# Reading an antibody interface with a DUF2508 family protein

The target, a DUF2508 family protein from Eubacteriales: MRVFSFPFGKKKVPSPLELRQAQLLEDLTETRRQLAAARCLFQQASDQDLVAASVYEINALQARYSYLLHQAKLHEVRRSAWAAS

The starting antibody Fv: VH: DVQLQESGPSLVKPSQTLSLTCSVTGDSITNYLWSWIRKFPGNRLEYMGYVTQGGNTIYNPSLKSRISITRDTSKNQYYLDLNSVTTEDTATYYCANTEKGYWGQGTLVTVSA VL: DIVLTQSPATLSVTPGNSVSLSCRASQSIEDDLHWYQQKSHESPRLLIKAADELESGIPSRFSGSGSGTDFTLSINSVETEDFGMYFCQQSFTLYYTFGGGTKLEIK

The site is mostly helical. It includes the target's basic R32 and R39, nonpolar L35, F42, V51, V55, I58 and L69, polar Q43, Q44, Q48, Q62 and Y65, and a loop of A45, S46 and D47. Numbering is sequential along each chain. Antibody residues are marked heavy-chain or light-chain, and the baseline is the best design so far. All structures and binding effects here are computed, not measured.

## 1. Light-chain position 92

Light-chain F92, in CDR-L3, packs against the target's Q62, and its backbone hydrogen-bonds to R39 and Q62. Assume F to W at position 92 is introduced. Is binding predicted to drop?

Prediction: No, it is predicted to rise sharply, and this mutant becomes the baseline. Tryptophan keeps the hydrogen bonds and also packs against the target's L35, R39 and Y65. Its larger ring probably covers surface that phenylalanine cannot reach.

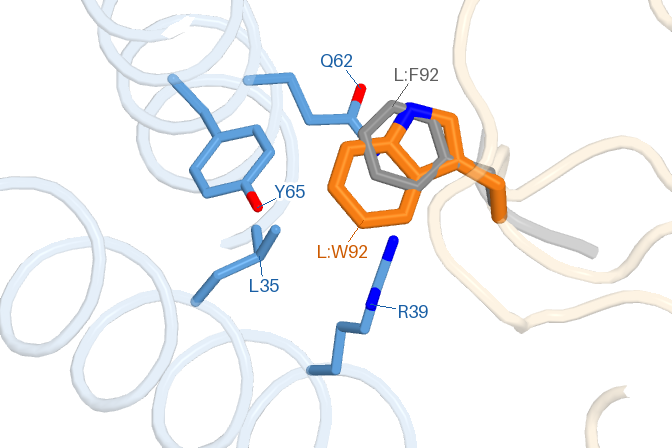
Light-chain F to W at position 92, with the old side chain gray, the new one orange and the target's L35, R39, Q62 and Y65 blue. These views use one predicted model apiece and draw its polar contacts as dashes; the discussion ignores those that don't recur across predictions.

## 2. Light-chain positions 31 and 94

Light-chain D31 forms a salt bridge with the target's R32, while L94 rests on the target's F42, V55 and I58. Do D to V at position 31 and L to N at position 94 damage the interface?

Prediction: Yes, binding likely suffers badly. Valine makes no lasting contact, and asparagine retains only F42. Losing a charge pair and placing a polar group beside a hydrophobic patch could both contribute.

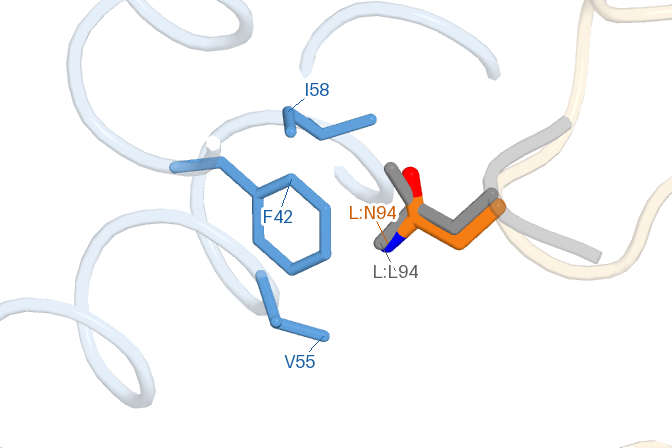
Light-chain L to N at position 94, with the target's F42, V55 and I58.

## 3. Heavy-chain positions 54 and 58

In CDR-H2, heavy-chain G54 hydrogen-bonds backbone to backbone with the target's Q43, and I58 packs against the target's F42. Would a mutant with G to S at position 54 and I to V at position 58 outcompete the baseline?

Prediction: No, plausibly it would lose by a wide margin. The modelled complex is too uncertain to show contacts. Serine may disturb a turn suited to glycine, or valine may cover less of F42.

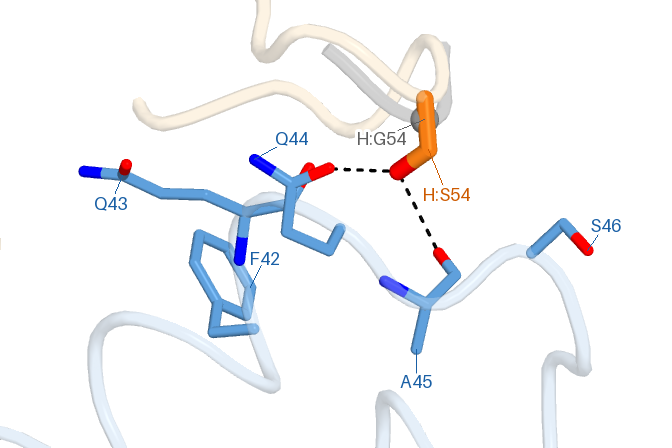
Heavy-chain G to S at position 54, with target residues F42 through S46.

## 4. Light-chain position 52

Light-chain D52, in CDR-L2, has no consistent contact with the target. Is D to W at position 52 a help, a hindrance or neither for binding?

Prediction: Neither, really, so the baseline stays. Tryptophan finds no stable partner either. A large ring presumably adds little without a surface to bury.

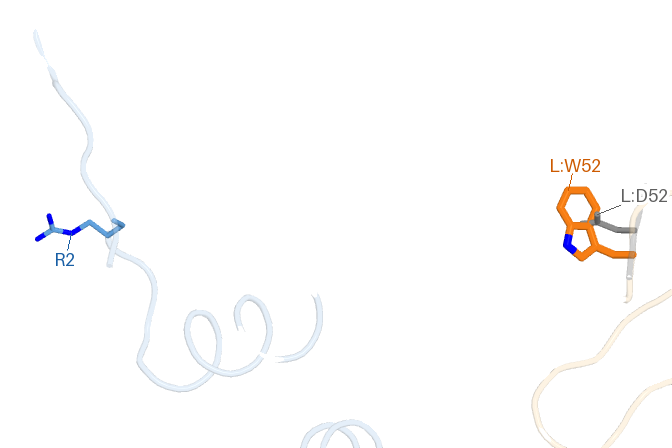
Light-chain D to W at position 52, with the target's R2.

## 5. Heavy-chain position 56 and light-chain position 94

Heavy-chain N56 hydrogen-bonds to the target's backbone at A45 and S46 and packs against V51. Light-chain L94 sits on the target's F42, V55 and I58. Assume N to M at position 56 and L to I at position 94 are introduced. Is binding predicted to drop?

Prediction: Yes, it is predicted to drop steeply. No reliable binding arrangement emerges. Methionine cannot donate asparagine's hydrogen bonds, and isoleucine branches closer to the backbone than leucine, so either could be responsible.

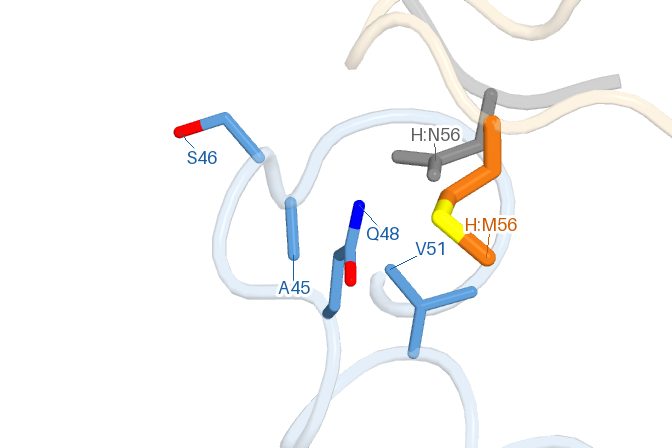
Heavy-chain N to M at position 56, with the target's A45, S46, Q48 and V51.

## 6. Heavy-chain position 53

Heavy-chain Q53 shares a backbone hydrogen bond with the target's Q43. Does Q to P at position 53 damage the interface?

Prediction: No, binding likely holds, and the baseline is unchanged. Proline, which has no backbone NH, loses the bond but packs against Q43. That packing may offset the loss.

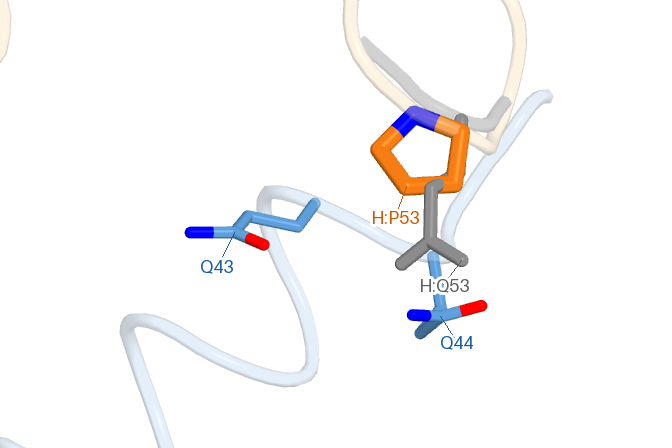
Heavy-chain Q to P at position 53, with the target's Q43 and Q44.

## 7. Light-chain positions 30 and 91

Light-chain E30 packs against the target's R32 and Y65, with a salt bridge to the first and a hydrogen bond to the second. Light-chain S91 only grazes the target's R39. Would E to P at position 30 with S to P at position 91 outcompete the baseline?

Prediction: Plausibly not; they look evenly matched, and neither mutation is kept. P30 packs against Y65 and L69, while P91 still grazes R39. Nonpolar contact seems able to replace glutamate's polar bonds.

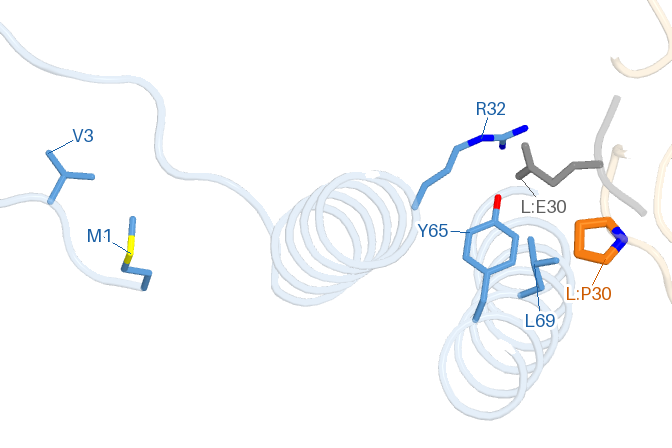
Light-chain E to P at position 30, with target residues including R32, Y65 and L69.

## 8. Light-chain positions 52 and 94

Light-chain D52 lacks a regular partner, whereas L94 contacts the target's F42, V55 and I58. What is your verdict on D to F at position 52 with L to V at position 94: help, hindrance or neither?

Prediction: Neither, and the baseline stands. F52 remains unengaged, and V94 keeps only F42. Asparagine lost the same contacts in mutant 2, so that loss alone probably does not explain its large predicted drop.

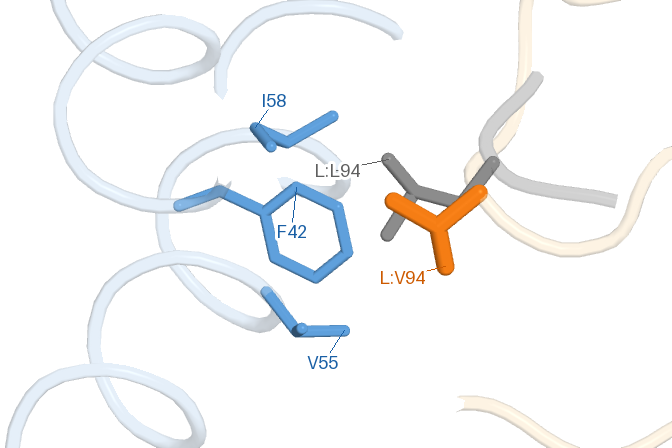
Light-chain L to V at position 94, with the target's F42, V55 and I58.

## 9. Heavy-chain position 54 and light-chain position 30

Heavy-chain G54 bonds to the backbone of the target's Q43, and light-chain E30 engages the target's R32 and Y65. Assume G to Y at position 54 and E to N at position 30 are introduced. Is binding predicted to drop?

Prediction: Yes, a large drop is expected. The antibody has no dependable modelled position on the target. Since mutant 7 tolerates losing glutamate, the bulky tyrosine is the likelier cause, though it is not tested alone.

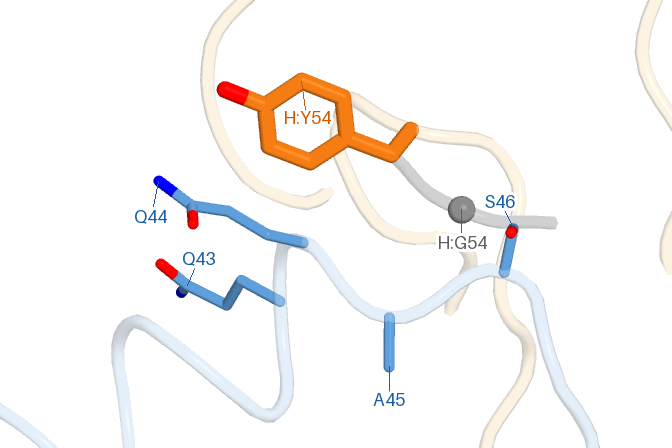
Heavy-chain G to Y at position 54, with target residues Q43 through S46.

## 10. Heavy-chain position 56 and light-chain position 93

Heavy-chain N56 bonds to the target's backbone at A45 and S46 and touches V51. Light-chain T93 brushes the target's Q62. Do N to H at position 56 and T to S at position 93 damage the interface?

Prediction: No, they likely benefit binding, and both enter the baseline. Histidine packs against V51 without asparagine's hydrogen bonds in this model, and serine makes no sustained contact. The ring may fit this surface better, but the contacts do not clearly explain the gain.

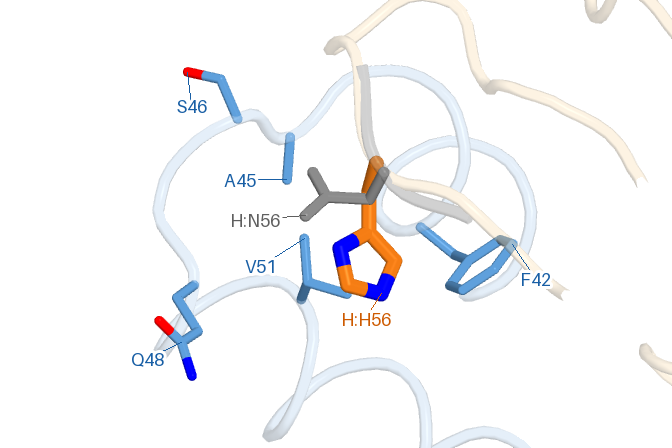
Heavy-chain N to H at position 56, with the target's F42, A45, S46, Q48 and V51.

## 11. Heavy-chain positions 50 and 58

In the baseline, heavy-chain Y50 lightly touches the target's F42, and I58 packs against it. Would Y to R at position 50 with I to F at position 58 outcompete the baseline?

Prediction: No, plausibly it would lose heavily. R50 skims F42 and Q43, and F58 packs against F42. Heavy-chain T52 exchanges its F42 contact for a hydrogen bond to Q43's backbone, while light-chain L94 shifts from V55 to I58. Added bulk or charge may upset the fit around F42.

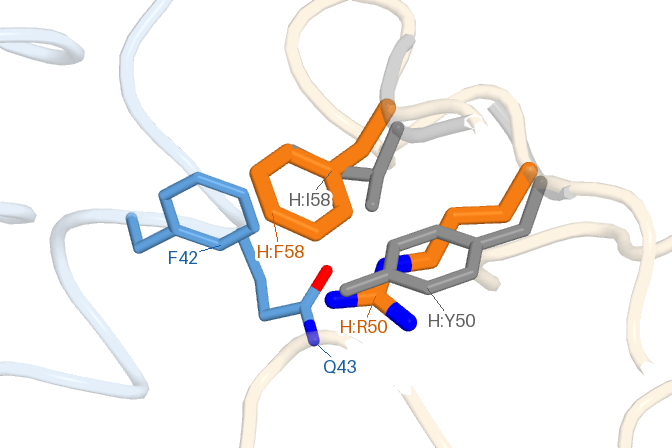
Heavy-chain Y to R at position 50 and I to F at position 58, with the target's F42 and Q43.

## 12. Heavy-chain position 33 and light-chain position 30

Heavy-chain L33 makes only slight contact with the target's Q43. Light-chain E30 has packing and polar bonds with the target's R32 and Y65. Is L to P at position 33 with E to M at position 30 a help, a hindrance or neither?

Prediction: A help, and both are carried forward. Proline packs against Q43. Methionine keeps the packing on R32 and Y65, while light-chain D31 picks up a salt bridge with R32. Nonpolar cover with a neighboring charge may suit this arginine, although proline could also account for the gain.

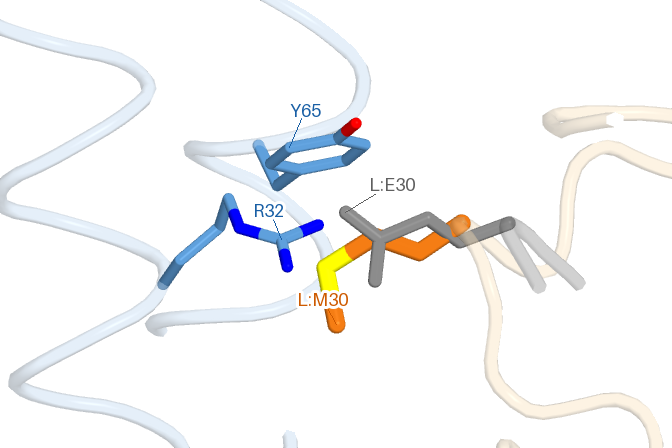
Light-chain E to M at position 30, with the target's R32 and Y65.

## 13. Heavy-chain position 50 and light-chain position 91

Heavy-chain Y50 grazes the target's F42 and Q43, and light-chain S91 grazes R39. Assume Y to H at position 50 and S to N at position 91 are introduced. Is binding predicted to drop?

Prediction: Yes, it is predicted to drop. H50 brushes only Q43, and N91 still brushes R39. Such small contact changes explain little; these residues may instead support the surrounding loops.

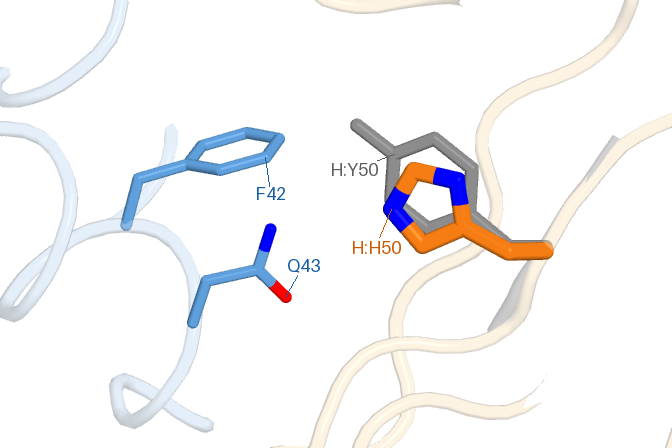
Heavy-chain Y to H at position 50, with the target's F42 and Q43.

## 14. Light-chain positions 31 and 96

Light-chain D31 pairs with the target's R32, and Y96 just reaches the target's Q43. Do D to V at position 31 and Y to S at position 96 damage the interface?

Prediction: Yes, binding likely suffers. Valine merely skims R32, and serine loses touch with the target. As in mutant 2, the missing salt bridge is a reasonable suspect, but a second mutation again clouds the cause.

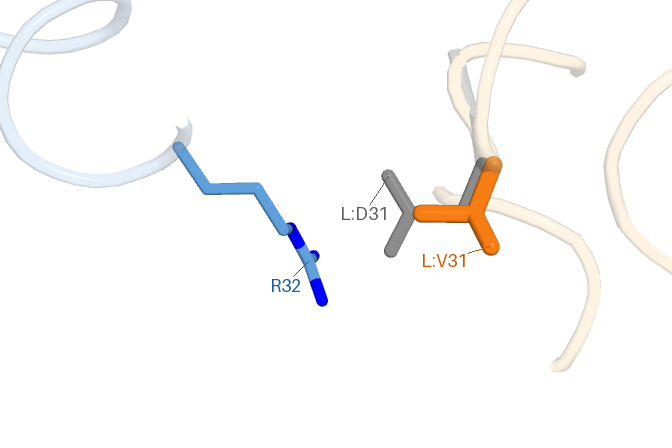
Light-chain D to V at position 31, with the target's R32.

## 15. Heavy-chain position 56 and light-chain position 92

In the current baseline, heavy-chain H56 bonds to the backbone of the target's S46 and packs against S46, Q48 and V51. Light-chain W92 packs against the target's L35, Q62 and Y65, with backbone bonds to R39 and Q62. Would H to N at position 56 with W to F at position 92 outcompete the baseline?

Prediction: No, plausibly it would lose. Asparagine makes only a bond to A45's backbone. Phenylalanine keeps its bonds but loses L35 and Y65, though light-chain M30 now reaches L35. Reduced packing probably explains the decline, consistent with mutant 1.

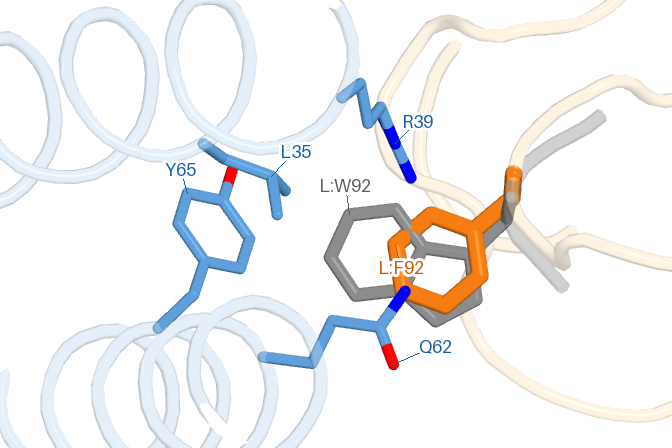
Light-chain W to F at position 92, with the target's L35, R39, Q62 and Y65.

## 16. Heavy-chain position 54

Heavy-chain G54 meets the target's Q43 through a backbone hydrogen bond. What is your verdict on G to A at position 54: help, hindrance or neither?

Prediction: A hindrance. Alanine keeps the bond and even adds packing against the target's Q44, A45 and S46. More contact need not mean a better fit: the methyl group may crowd the target or strain a backbone shape that favors glycine.

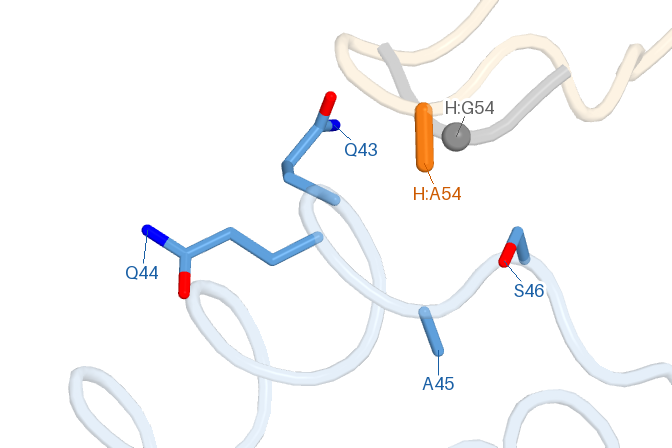
Heavy-chain G to A at position 54, with target residues Q43 through S46.

## 17. Heavy-chain position 54 and light-chain position 96

Heavy-chain G54 bonds to the backbone of the target's Q43, which light-chain Y96 lightly touches. Assume G to R at position 54 and Y to R at position 96 are introduced. Is binding predicted to drop?

Prediction: Yes, it is predicted to fall a long way. R54 hydrogen-bonds to Q44 and packs against Q44 and A45. Heavy-chain H56 gains a bond to A45's backbone, and light-chain L94 reaches I58. However, heavy-chain positions 33, 53 and 54 lose their packing or bonds with Q43, and R96 has no firm contact. The new interactions apparently cannot replace that grip.

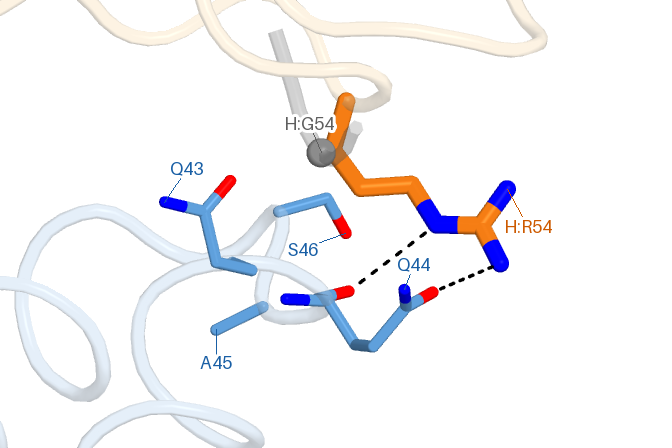
Heavy-chain G to R at position 54, with target residues Q43 through S46.

## 18. Light-chain positions 92 and 94

Light-chain W92 covers the target's L35, Q62 and Y65 and bonds to R39 and Q62. Light-chain L94 rests on the target's F42 and V55. Do W to F at position 92 and L to M at position 94 damage the interface?

Prediction: Yes, binding likely suffers. Phenylalanine retains only the R39 bond and Q62 packing, methionine keeps only F42, and light-chain M30 gains L35. Mutant 1 suggests that losing tryptophan contributes; methionine's share is unresolved.

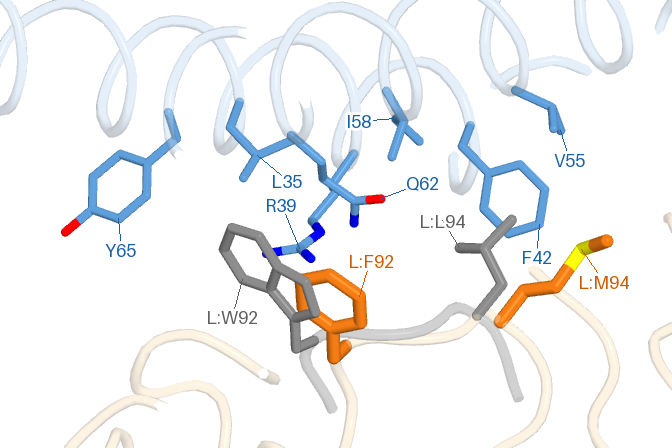
Light-chain W to F at position 92 and L to M at position 94, with the target's L35, R39, F42, V55, I58, Q62 and Y65.

## What the target wants

The best design is mutant 12: VH: DVQLQESGPSLVKPSQTLSLTCSVTGDSITNYPWSWIRKFPGNRLEYMGYVTQGGHTIYNPSLKSRISITRDTSKNQYYLDLNSVTTEDTATYYCANTEKGYWGQGTLVTVSA VL: DIVLTQSPATLSVTPGNSVSLSCRASQSIMDDLHWYQQKSHESPRLLIKAADELESGIPSRFSGSGSGTDFTLSINSVETEDFGMYFCQQSWSLYYTFGGGTKLEIK

Its interface is confidently modelled, and it is predicted to bind far better than the start. Its heavy chain carries L to P at position 33 and N to H at position 56. Its light chain carries E to M at position 30, F to W at position 92 and T to S at position 93.

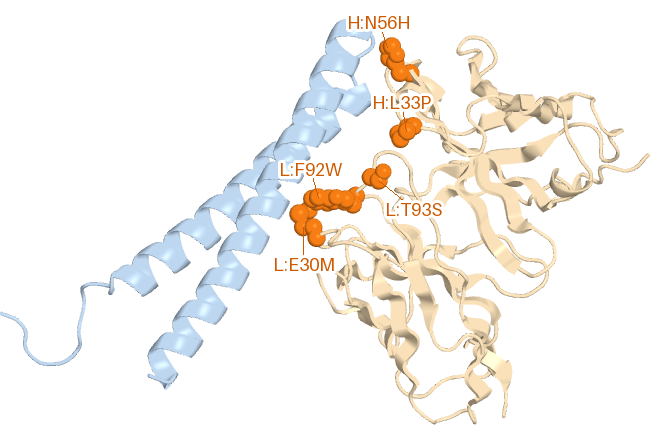
The final complex, with the target pale blue, the antibody pale orange and side chains that differ from the start as orange spheres.

The clearest predicted preferences are those isolated by single mutations. Light-chain position 92 favors a large aromatic ring spanning the target's L35, Q62 and Y65. Heavy-chain position 54 favors glycine, which joins Q53 in bonding to the backbone of the target's Q43.

More tentatively, the predictions favor heavy-chain H56 against the target's S46, Q48 and V51, and heavy-chain P33 against Q43. The target's F42 is covered by heavy-chain T52 and I58 and light-chain L94, where a modest hydrophobic side chain appears suitable. Light-chain M30 packs against the target's R32 and Y65, while acidic light-chain D31 and D32 pair with R32 and R39, although D32 is untested.

The predictions argue against adding a side chain at heavy-chain position 54 or shrinking light-chain W92. They also caution, from paired mutations only, against removing the light-chain D31 charge or disturbing heavy-chain Y50 and I58 around F42. Aromatic rings at light-chain position 52, which makes no lasting contact, bring no predicted gain.